Client: I have a nanobody designed against a putative Se/S carrier protein-like domain-containing protein from Brachyspira.

The target sequence is: MTKSFCYLKTPRDLIKAEKILSDAGIEVIVRPAPEPIFGVCNMAIDIKDNDKVYIVSLLEAAGLVVLIKDSE

The starting design is: EVQLLESGGGEVQPGGSLRLSCAASGFILSRNFMSWYRQAPGKQREWVSTIISPSNTKYAESVKGRFTISRDNAKNTLYLQMSSLRAEDTAVYYCAKIFELIVSTNNVDIEPNYWGQGTLVTVKP

This is the structural model for those sequences.
Amino acid sequence: MTKSFCYLKTPRDLIKAEKILSDAGIEVIVRPAPEPIFGVCNMAIDIKDNDKVYIVSLLEAAGLVVLIKDSE
Amino acid sequence: EVQLLESGGGEVQPGGSLRLSCAASGFILSRNFMSWYRQAPGKQREWVSTIISPSNTKYAESVKGRFTISRDNAKNTLYLQMSSLRAEDTAVYYCAKIFELIVSTNNVDIEPNYWGQGTLVTVKP
């Protein structure tokens, strides 16, 4: 099963994203990025398949730059 | 196994319309980001459109207002409705599954990991 991760550009953006997702009732699990990605924070948010599309919509609406990457 | 199969291409007069289809198997299309690309003869493959959700769709400037990306979740099928077609739209059109997506207010950066075989659209001069 494909695993997906959500990345933000900076730790400040990650903290903001955590709050937005928590306020929307989305489970937030932050862990070290499974691989380095240039231009984003070295921590990532675990994404459930069912939440992936909703998460992008929430964070984009907040003016955040969002990177979603499937692990496989 | 992920598979993508495009169809609906053909010849059309300028100003005409076509609907392209992309039947997906091996994954749930509605839980993923999907794009259309095209490649004209002698040119690099270029991005056309991405669907993030039914209410969040992105288009290349050259096709805005003329092309609409959509999907049918029950059929696990992606569509590209093309209208007001021009000679410059002549290309092989590819459906793509996205594994890396960067979204900002006005920009989308996309990395596909699976491609279909393509379907040819020819707009007569």
């Amino acid at each position: 099963m494909t695993k997906s991760f959500c990345y933000l550009k900076t730790p400040r953006d990650l903290i903001k994203a955590e709050k937005i997702l928590s306020d929307a009732g989305i489970e937030v699990i932050v862990r070290p990025a499974p691989e380095p990605i240039f231009g984003v924070c070295n921590m990532a948010i675990d994404i459930k398949d069912n939440d992936k599309v909703y998460i992008v919509s929430l964070l984009e609406a907040a003016g955040l730059v969002v990177l979603i990457k499937d692990s496989e | 196994e992920v598979q993508l199969l495009e169809s609906g291409g053909g010849e059309v007069q300028p100003g005409g319309s076509l609907r392209l289809s992309c039947a997906a198997s091996g994954f749930i299309l509605s839980r993923n980001f999907m794009s259309w690309y095209r490649q004209a003869p002698g040119k690099q493959r270029e991005w056309v459109s991405t669907i993030i959700s039914p209410s969040n769709t992105k288009y290349a400037e050259s096709v805005k207002g003329r092309f609409t990306i959509s999907r049918d979740n029950a059929k696990n099928t992606l569509y590209l409705q093309m209208s007001s077609l021009r000679a410059e739209d002549t290309a092989v059109y590819y459906c793509a599954k996205i594994f890396e997506l960067i979204v900002s207010t006005n920009n989308v950066d996309i990395e596909p990991n699976y491609w279909g075989q393509g379907t040819l659209v020819t707009v007569k001069p």

How does it sit on the target?

Consultant: Every structure and binding outcome here is computed, and none is measured. Numbering is sequential along each chain, with no antibody scheme.

The binder's CDR3 loop lies along a target strand, with Phe99, Leu101 and Val103 making backbone hydrogen bonds to target Asp70, Ile68 and Val66, respectively. Between them, binder Glu100 rests on target Leu67 and Lys69, and binder Ile102 on that same leucine. Binder Lys97 forms a salt bridge with target Asp70.

The other loops meet a target helix. In CDR1, Arg31 contacts target Asp49 and Asn50, Asn32 hydrogen-bonds to target Lys52, and Phe33 nestles against target Lys52, Val53, Val56 and the strand's Ile68. In CDR2, Ile52 touches target Val56, while Asn56 and Lys58 engage target Glu60.

Client: What does V103E do in CDR3?

Consultant: It is predicted to bind worse. The backbone bond to target Val66 survives, but the glutamate lies against target Val56 and close to the acidic Glu60, which valine touches without any charge conflict. Repulsion is the likely cost, and the start remains the working design.

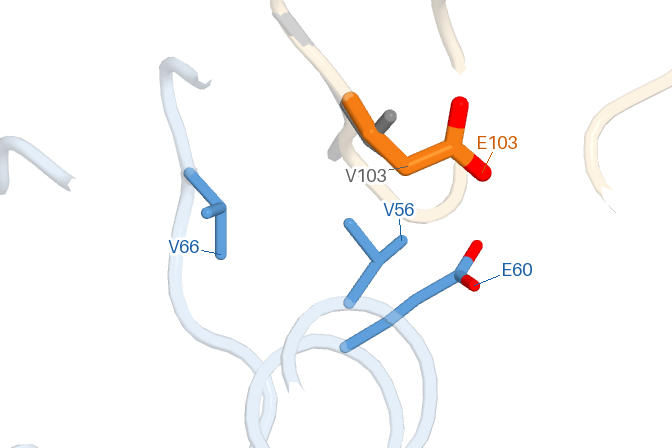
V103E is shown with the old side chain gray, the new one orange, and target Val56, Glu60 and Val66 blue. Dashes in these pictures mark polar contacts in a single prediction; the text follows the consensus of the predictions, so the two can differ.

Client: And F99K, in the same loop?

Consultant: Predicted binding is about the same, so Phe99 stays. Lysine keeps the backbone bond to target Asp70 but loses the ring's packing against target Lys69 and Asp70. Meanwhile, binder Glu100 gains a salt bridge to target Lys69, which may offset the loss.

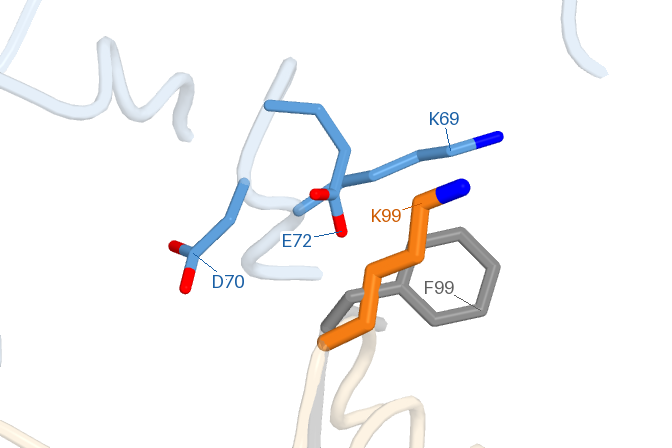
F99K is shown with target Lys69, Asp70 and Glu72.

Client: How does F33M in CDR1 fare?

Consultant: The prediction is for worse binding, and the replacement is dropped. Binder Phe33 spans the target's helix and strand, whereas the methionine variant cannot be placed reliably. A flexible chain may be a poor substitute for a broad ring, though there are no dependable new contacts to judge by.

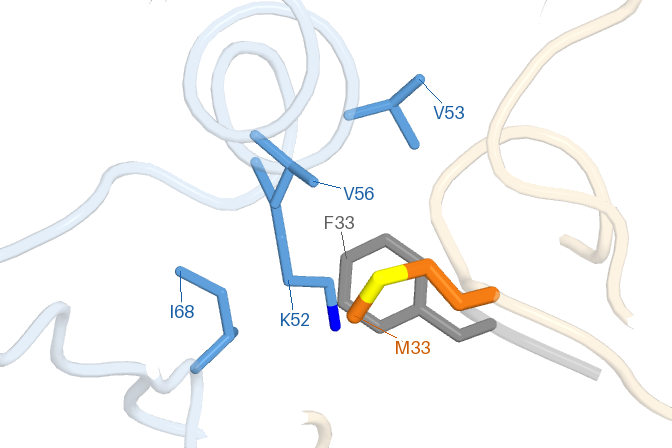
F33M is shown with target Lys52, Val53, Val56 and Ile68.

Client: What about reversing a CDR3 charge with E100R?

Consultant: That leaves predicted binding essentially unchanged. Arginine still touches target Lys69 but leaves target Leu67, while binder Leu101 picks up target Val56. The sign of the charge seems to matter little here, and the working design keeps Glu100.

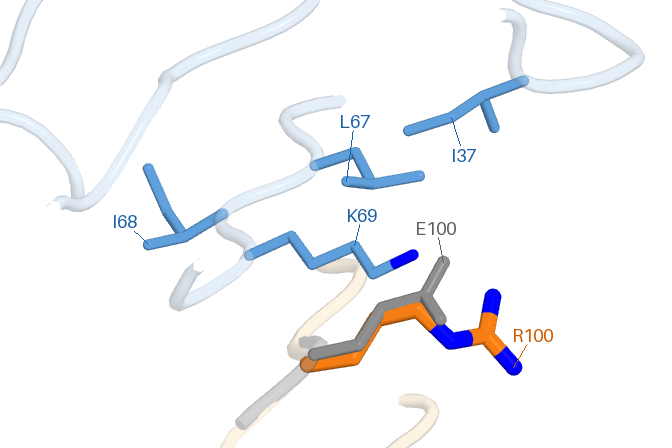
E100R is shown with target Ile37, Leu67, Ile68 and Lys69.

Client: What happens with R31Y in CDR1?

Consultant: It is predicted to bind about as well, and is not adopted. Tyrosine rests against target Asp49 and Asn50 but lacks arginine's hydrogen bond to the latter, which looks like an even trade.

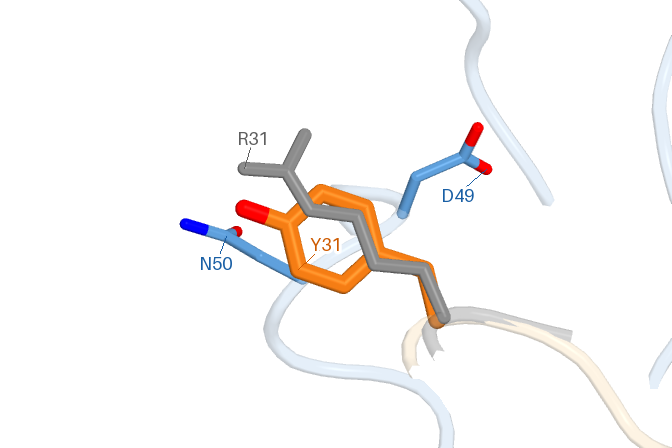
R31Y is shown with target Asp49 and Asn50.

Client: And the trial of E100F?

Consultant: This variant is predicted to bind better and becomes the working design. Phenylalanine touches the same target residues as glutamate, Leu67 and Lys69, so the difference probably lies in the chemistry. A nonpolar ring suits a leucine and the hydrocarbon stem of a lysine, and it is easier to take out of water than either glutamate or arginine.

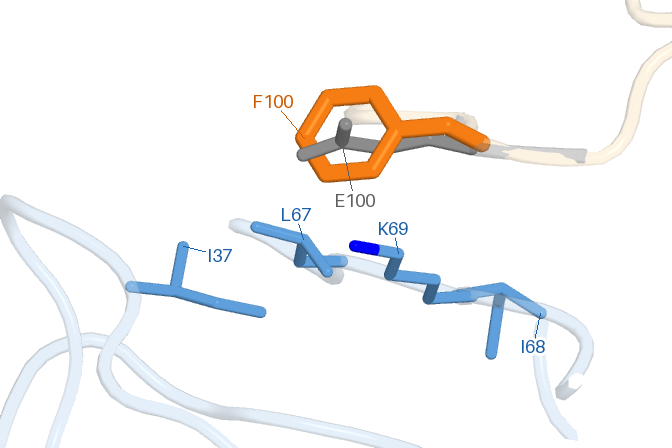
E100F is shown with target Ile37, Leu67, Ile68 and Lys69.

Client: What does R31N do on that background?

Consultant: Better binding is predicted, so Asn31 joins Phe100 in the working design. Arginine hydrogen-bonds to target Asn50, whereas asparagine bonds to target Asp49 and lies against both. The short amide may fit this end of the helix by combining close packing with a hydrogen bond, which tyrosine does not provide.

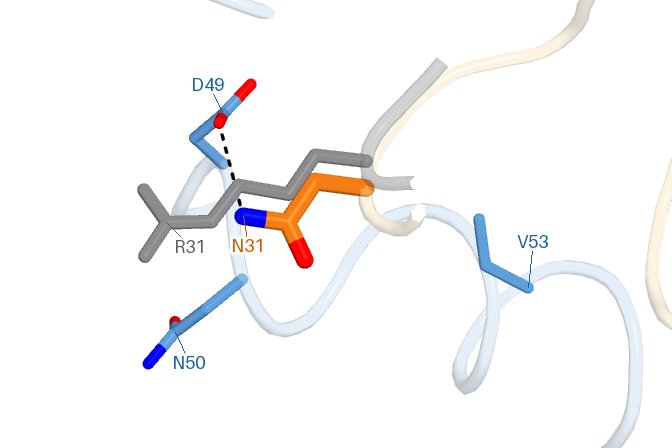
R31N is shown with target Asp49, Asn50 and Val53.

Client: With those two in place, how does F33M fare?

Consultant: It is predicted to bind far worse, so Phe33 stays. Once more, no trustworthy arrangement emerges without the ring that covers target Val53, Val56 and their neighbors. The two adopted replacements evidently cannot make up for its removal.

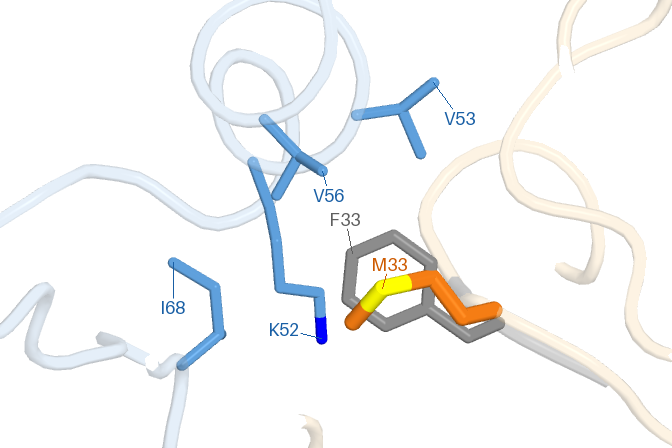
F33M is shown beside target Lys52, Val53, Val56 and Ile68.

Client: What about N56S in CDR2?

Consultant: Predicted binding hardly moves. The shorter serine only grazes target Glu60, to which asparagine makes a hydrogen bond. That bond seems to add little, perhaps because water can satisfy the same groups. The working design retains Asn56.

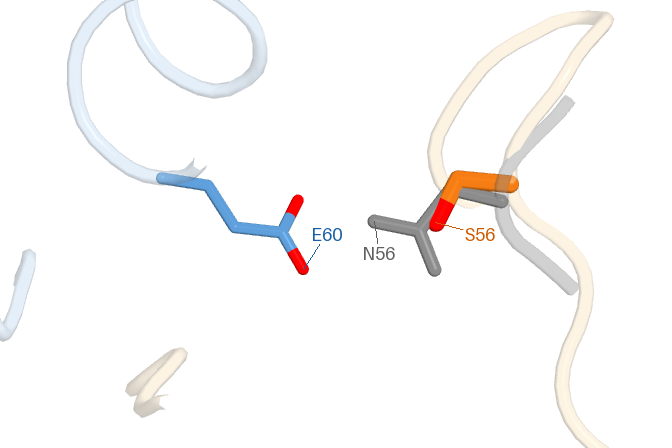
N56S is shown with target Glu60.

Client: How does N32E in CDR1 turn out?

Consultant: It is predicted to bind worse and is set aside. The hydrogen bond to target Lys52 becomes a salt bridge, and binder Phe99 gains contact with target Asp70. However, the new carboxylate also sits near that acidic Asp70, and binder Asn31 loses its hydrogen bond to target Asp49. Those costs plausibly outweigh the salt bridge, so a new charge has to be judged against all its neighbors.

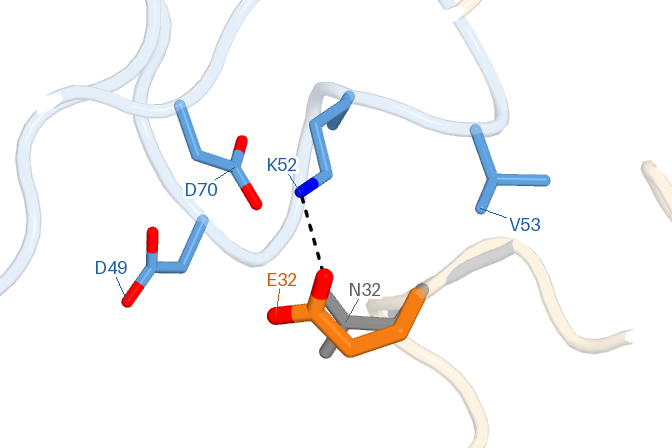
N32E is shown with target Asp49, Lys52, Val53 and Asp70.

Client: And I102L in CDR3?

Consultant: The prediction is for better binding, and Leu102 is carried forward with Asn31 and Phe100. Both isomers rest on target Leu67, but with leucine the neighboring binder Leu101 also reaches target Val56. Moving the side chain's branch away from the backbone may let the loop settle more closely.

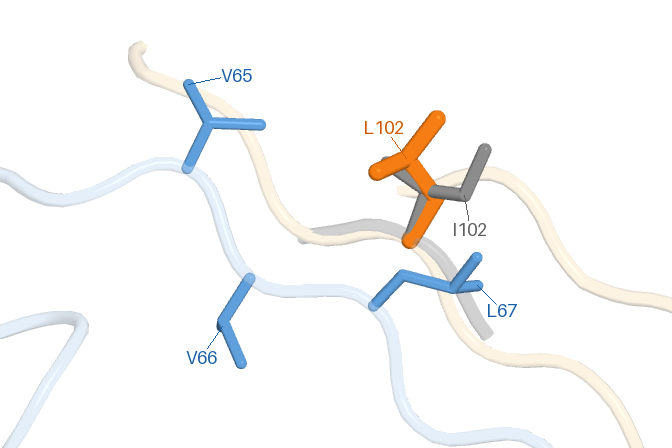
I102L is shown with target Val65, Val66 and Leu67.

Client: What does S30G do in CDR1?

Consultant: It makes no real difference to predicted binding, so Ser30 stays. Serine and glycine alike are at the fringe of the interface, scarcely reaching target Val53, so there is little contact to gain or lose.

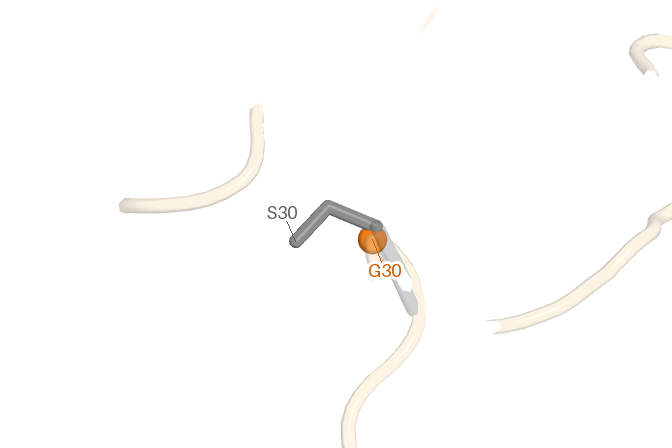
S30G is shown with no target residue close enough to be drawn.

Client: What is the outcome of F33M now that the binder has Leu102?

Consultant: Far worse binding is predicted, and Phe33 is kept. Methionine touches target Lys52 but misses target Val53, Val56 and Ile68. Binder Ile52 and Lys58 regain contacts with target Val56 and Glu60, which the working design lacks at this point, but these apparently cannot replace the ring's hydrophobic coverage.

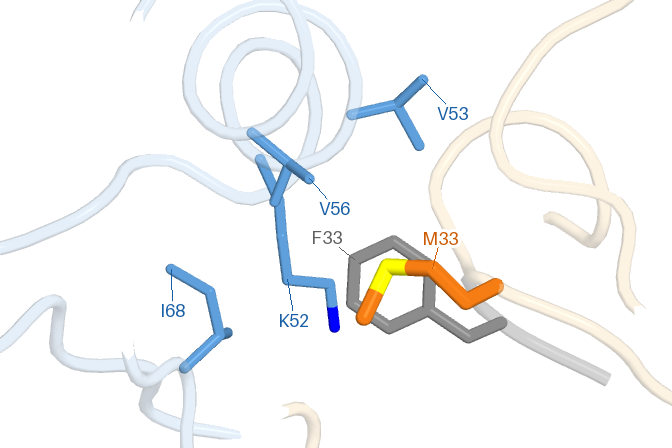
F33M is shown alongside target Lys52, Val53, Val56 and Ile68.

Client: What about F100E, which restores the starting residue?

Consultant: The reversal is predicted to bind far worse, so Phe100 remains. Glutamate still lies on target Leu67 and Lys69, and the list of partners alone does not explain the drop. The result agrees with the forward replacement, suggesting that this patch prefers a nonpolar cover.

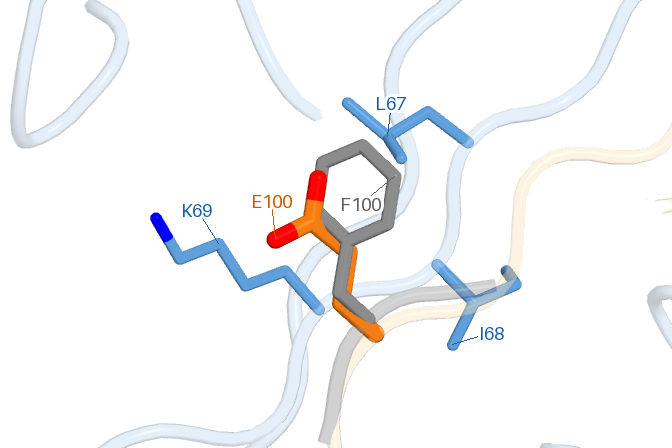
F100E is shown with target Leu67, Ile68 and Lys69.

Client: How does the N32P trial go?

Consultant: Proline is predicted to make binding much worse and is not kept. It cannot form asparagine's hydrogen bond and is only marginally in reach of target Lys52 and Asp70. Binder Asn31 loses its bond to target Asp49 and its packing against target Asn50, and binder Phe33 loses target Val53.

Binder Asn31 does gain a backbone hydrogen bond to target Lys52, and the contacts of binder Ile52 and Lys58 return. Even so, proline's rigid ring probably bends CDR1 out of its favored shape.

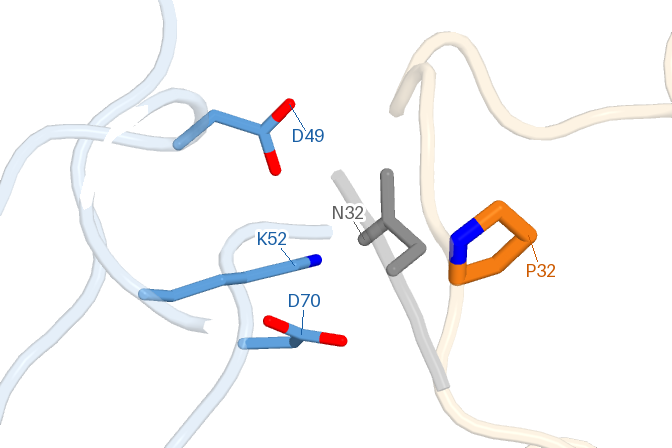
N32P is shown with target Asp49, Lys52 and Asp70.

Client: And F99I in CDR3?

Consultant: It is predicted to bind far worse than the working design, which stands. Isoleucine keeps the backbone bond to target Asp70 but leans on that residue instead of target Lys69. Binder Ile52 and Lys58 again recover their contacts, to no avail. A branched, greasy side chain may sit poorly against the aspartate.

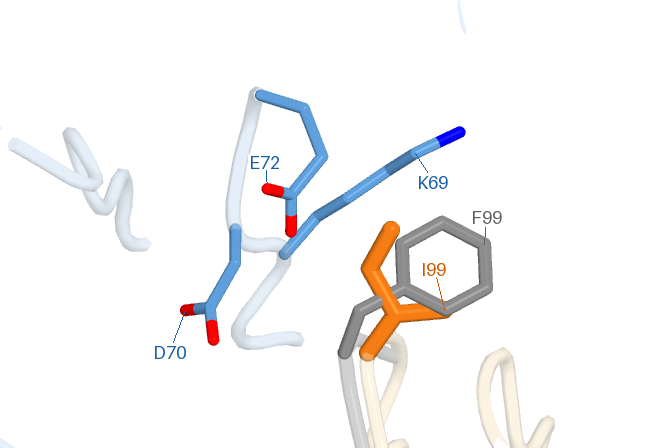
F99I is shown with target Lys69, Asp70 and Glu72.

Client: What does F99N give?

Consultant: It gives worse predicted binding, so it is not adopted. The backbone bond to target Asp70 persists, but the small amide loses the contact with target Lys69. Lysine also loses that contact without a penalty, but on the starting design, where binder Glu100 can form a possibly compensating salt bridge. Binder Phe100 cannot do that.

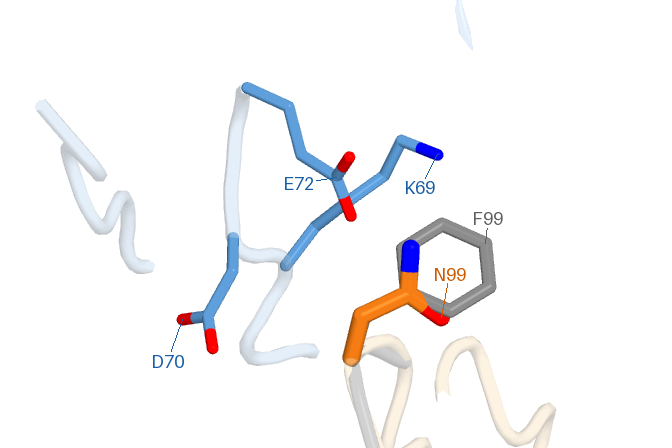
F99N is shown with target Lys69, Asp70 and Glu72.

Client: And F99R?

Consultant: The arginine variant is predicted to bind far worse, and Phe99 stays. It keeps the backbone bond and lies against target Asp70, but puts a positive charge near target Lys69 in place of the ring's packing. Repulsion is a plausible cause. The tolerated lysine is positive too, but it has binder Glu100 next door, which may balance the charge.

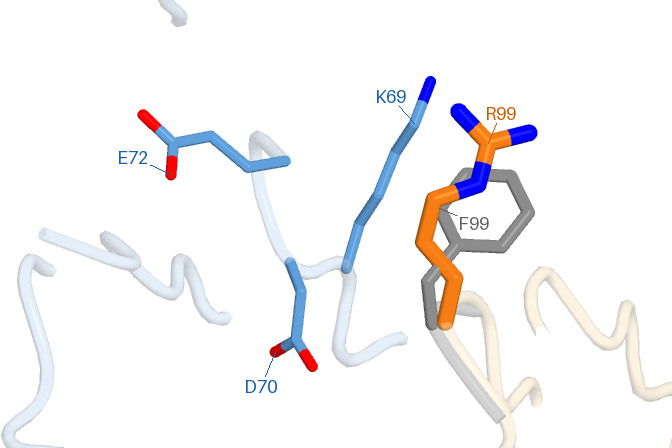
F99R is shown with target Lys69, Asp70 and Glu72.

Client: Which design is best overall?

Consultant: It is R31N+E100F+I102L, which is predicted to bind far better than the start and has a confidently modelled interface.

Its sequence is: EVQLLESGGGEVQPGGSLRLSCAASGFILSNNFMSWYRQAPGKQREWVSTIISPSNTKYAESVKGRFTISRDNAKNTLYLQMSSLRAEDTAVYYCAKIFFLLVSTNNVDIEPNYWGQGTLVTVKP

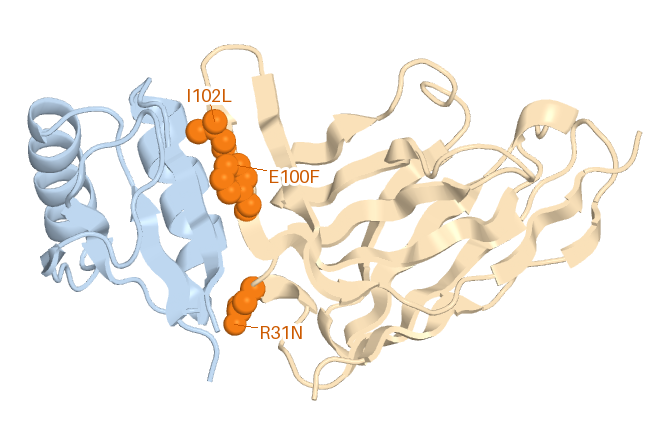
The whole final complex is shown with the target pale blue, the binder pale orange and the side chains of R31N+E100F+I102L as orange spheres.

Client: So what does this target want from a binder?

Consultant: The predictions favor a CDR3 that pairs with the target strand through the backbones of binder residues 99, 101 and 103 and covers it with nonpolar side chains. That means binder Phe99 on target Lys69, binder Phe100 across target Leu67 and Lys69, binder Leu101 on target Val56 and binder Leu102 on target Leu67, with an uncharged Val103 beside target Glu60. Binder Lys97, Ser104 and Tyr114 also contact target Asp70, Val65 and Glu72, respectively, though no trial tests them.

At the helix, the predictions favor small neutral amides at binder positions 31 and 32, hydrogen-bonding to target Asp49 and Lys52, and a phenylalanine at binder position 33 bridging helix and strand. Binder positions 30 and 56 tolerate the smaller residues tried.

On the binder, they disfavor methionine at 33, proline at 32, glutamate at 100, and isoleucine or asparagine at 99 alongside Phe100. They also disfavor charges that land near like ones: binder Glu103 by target Glu60, binder Arg99 by target Lys69, and binder Glu32 by target Asp70, even though it gains a salt bridge.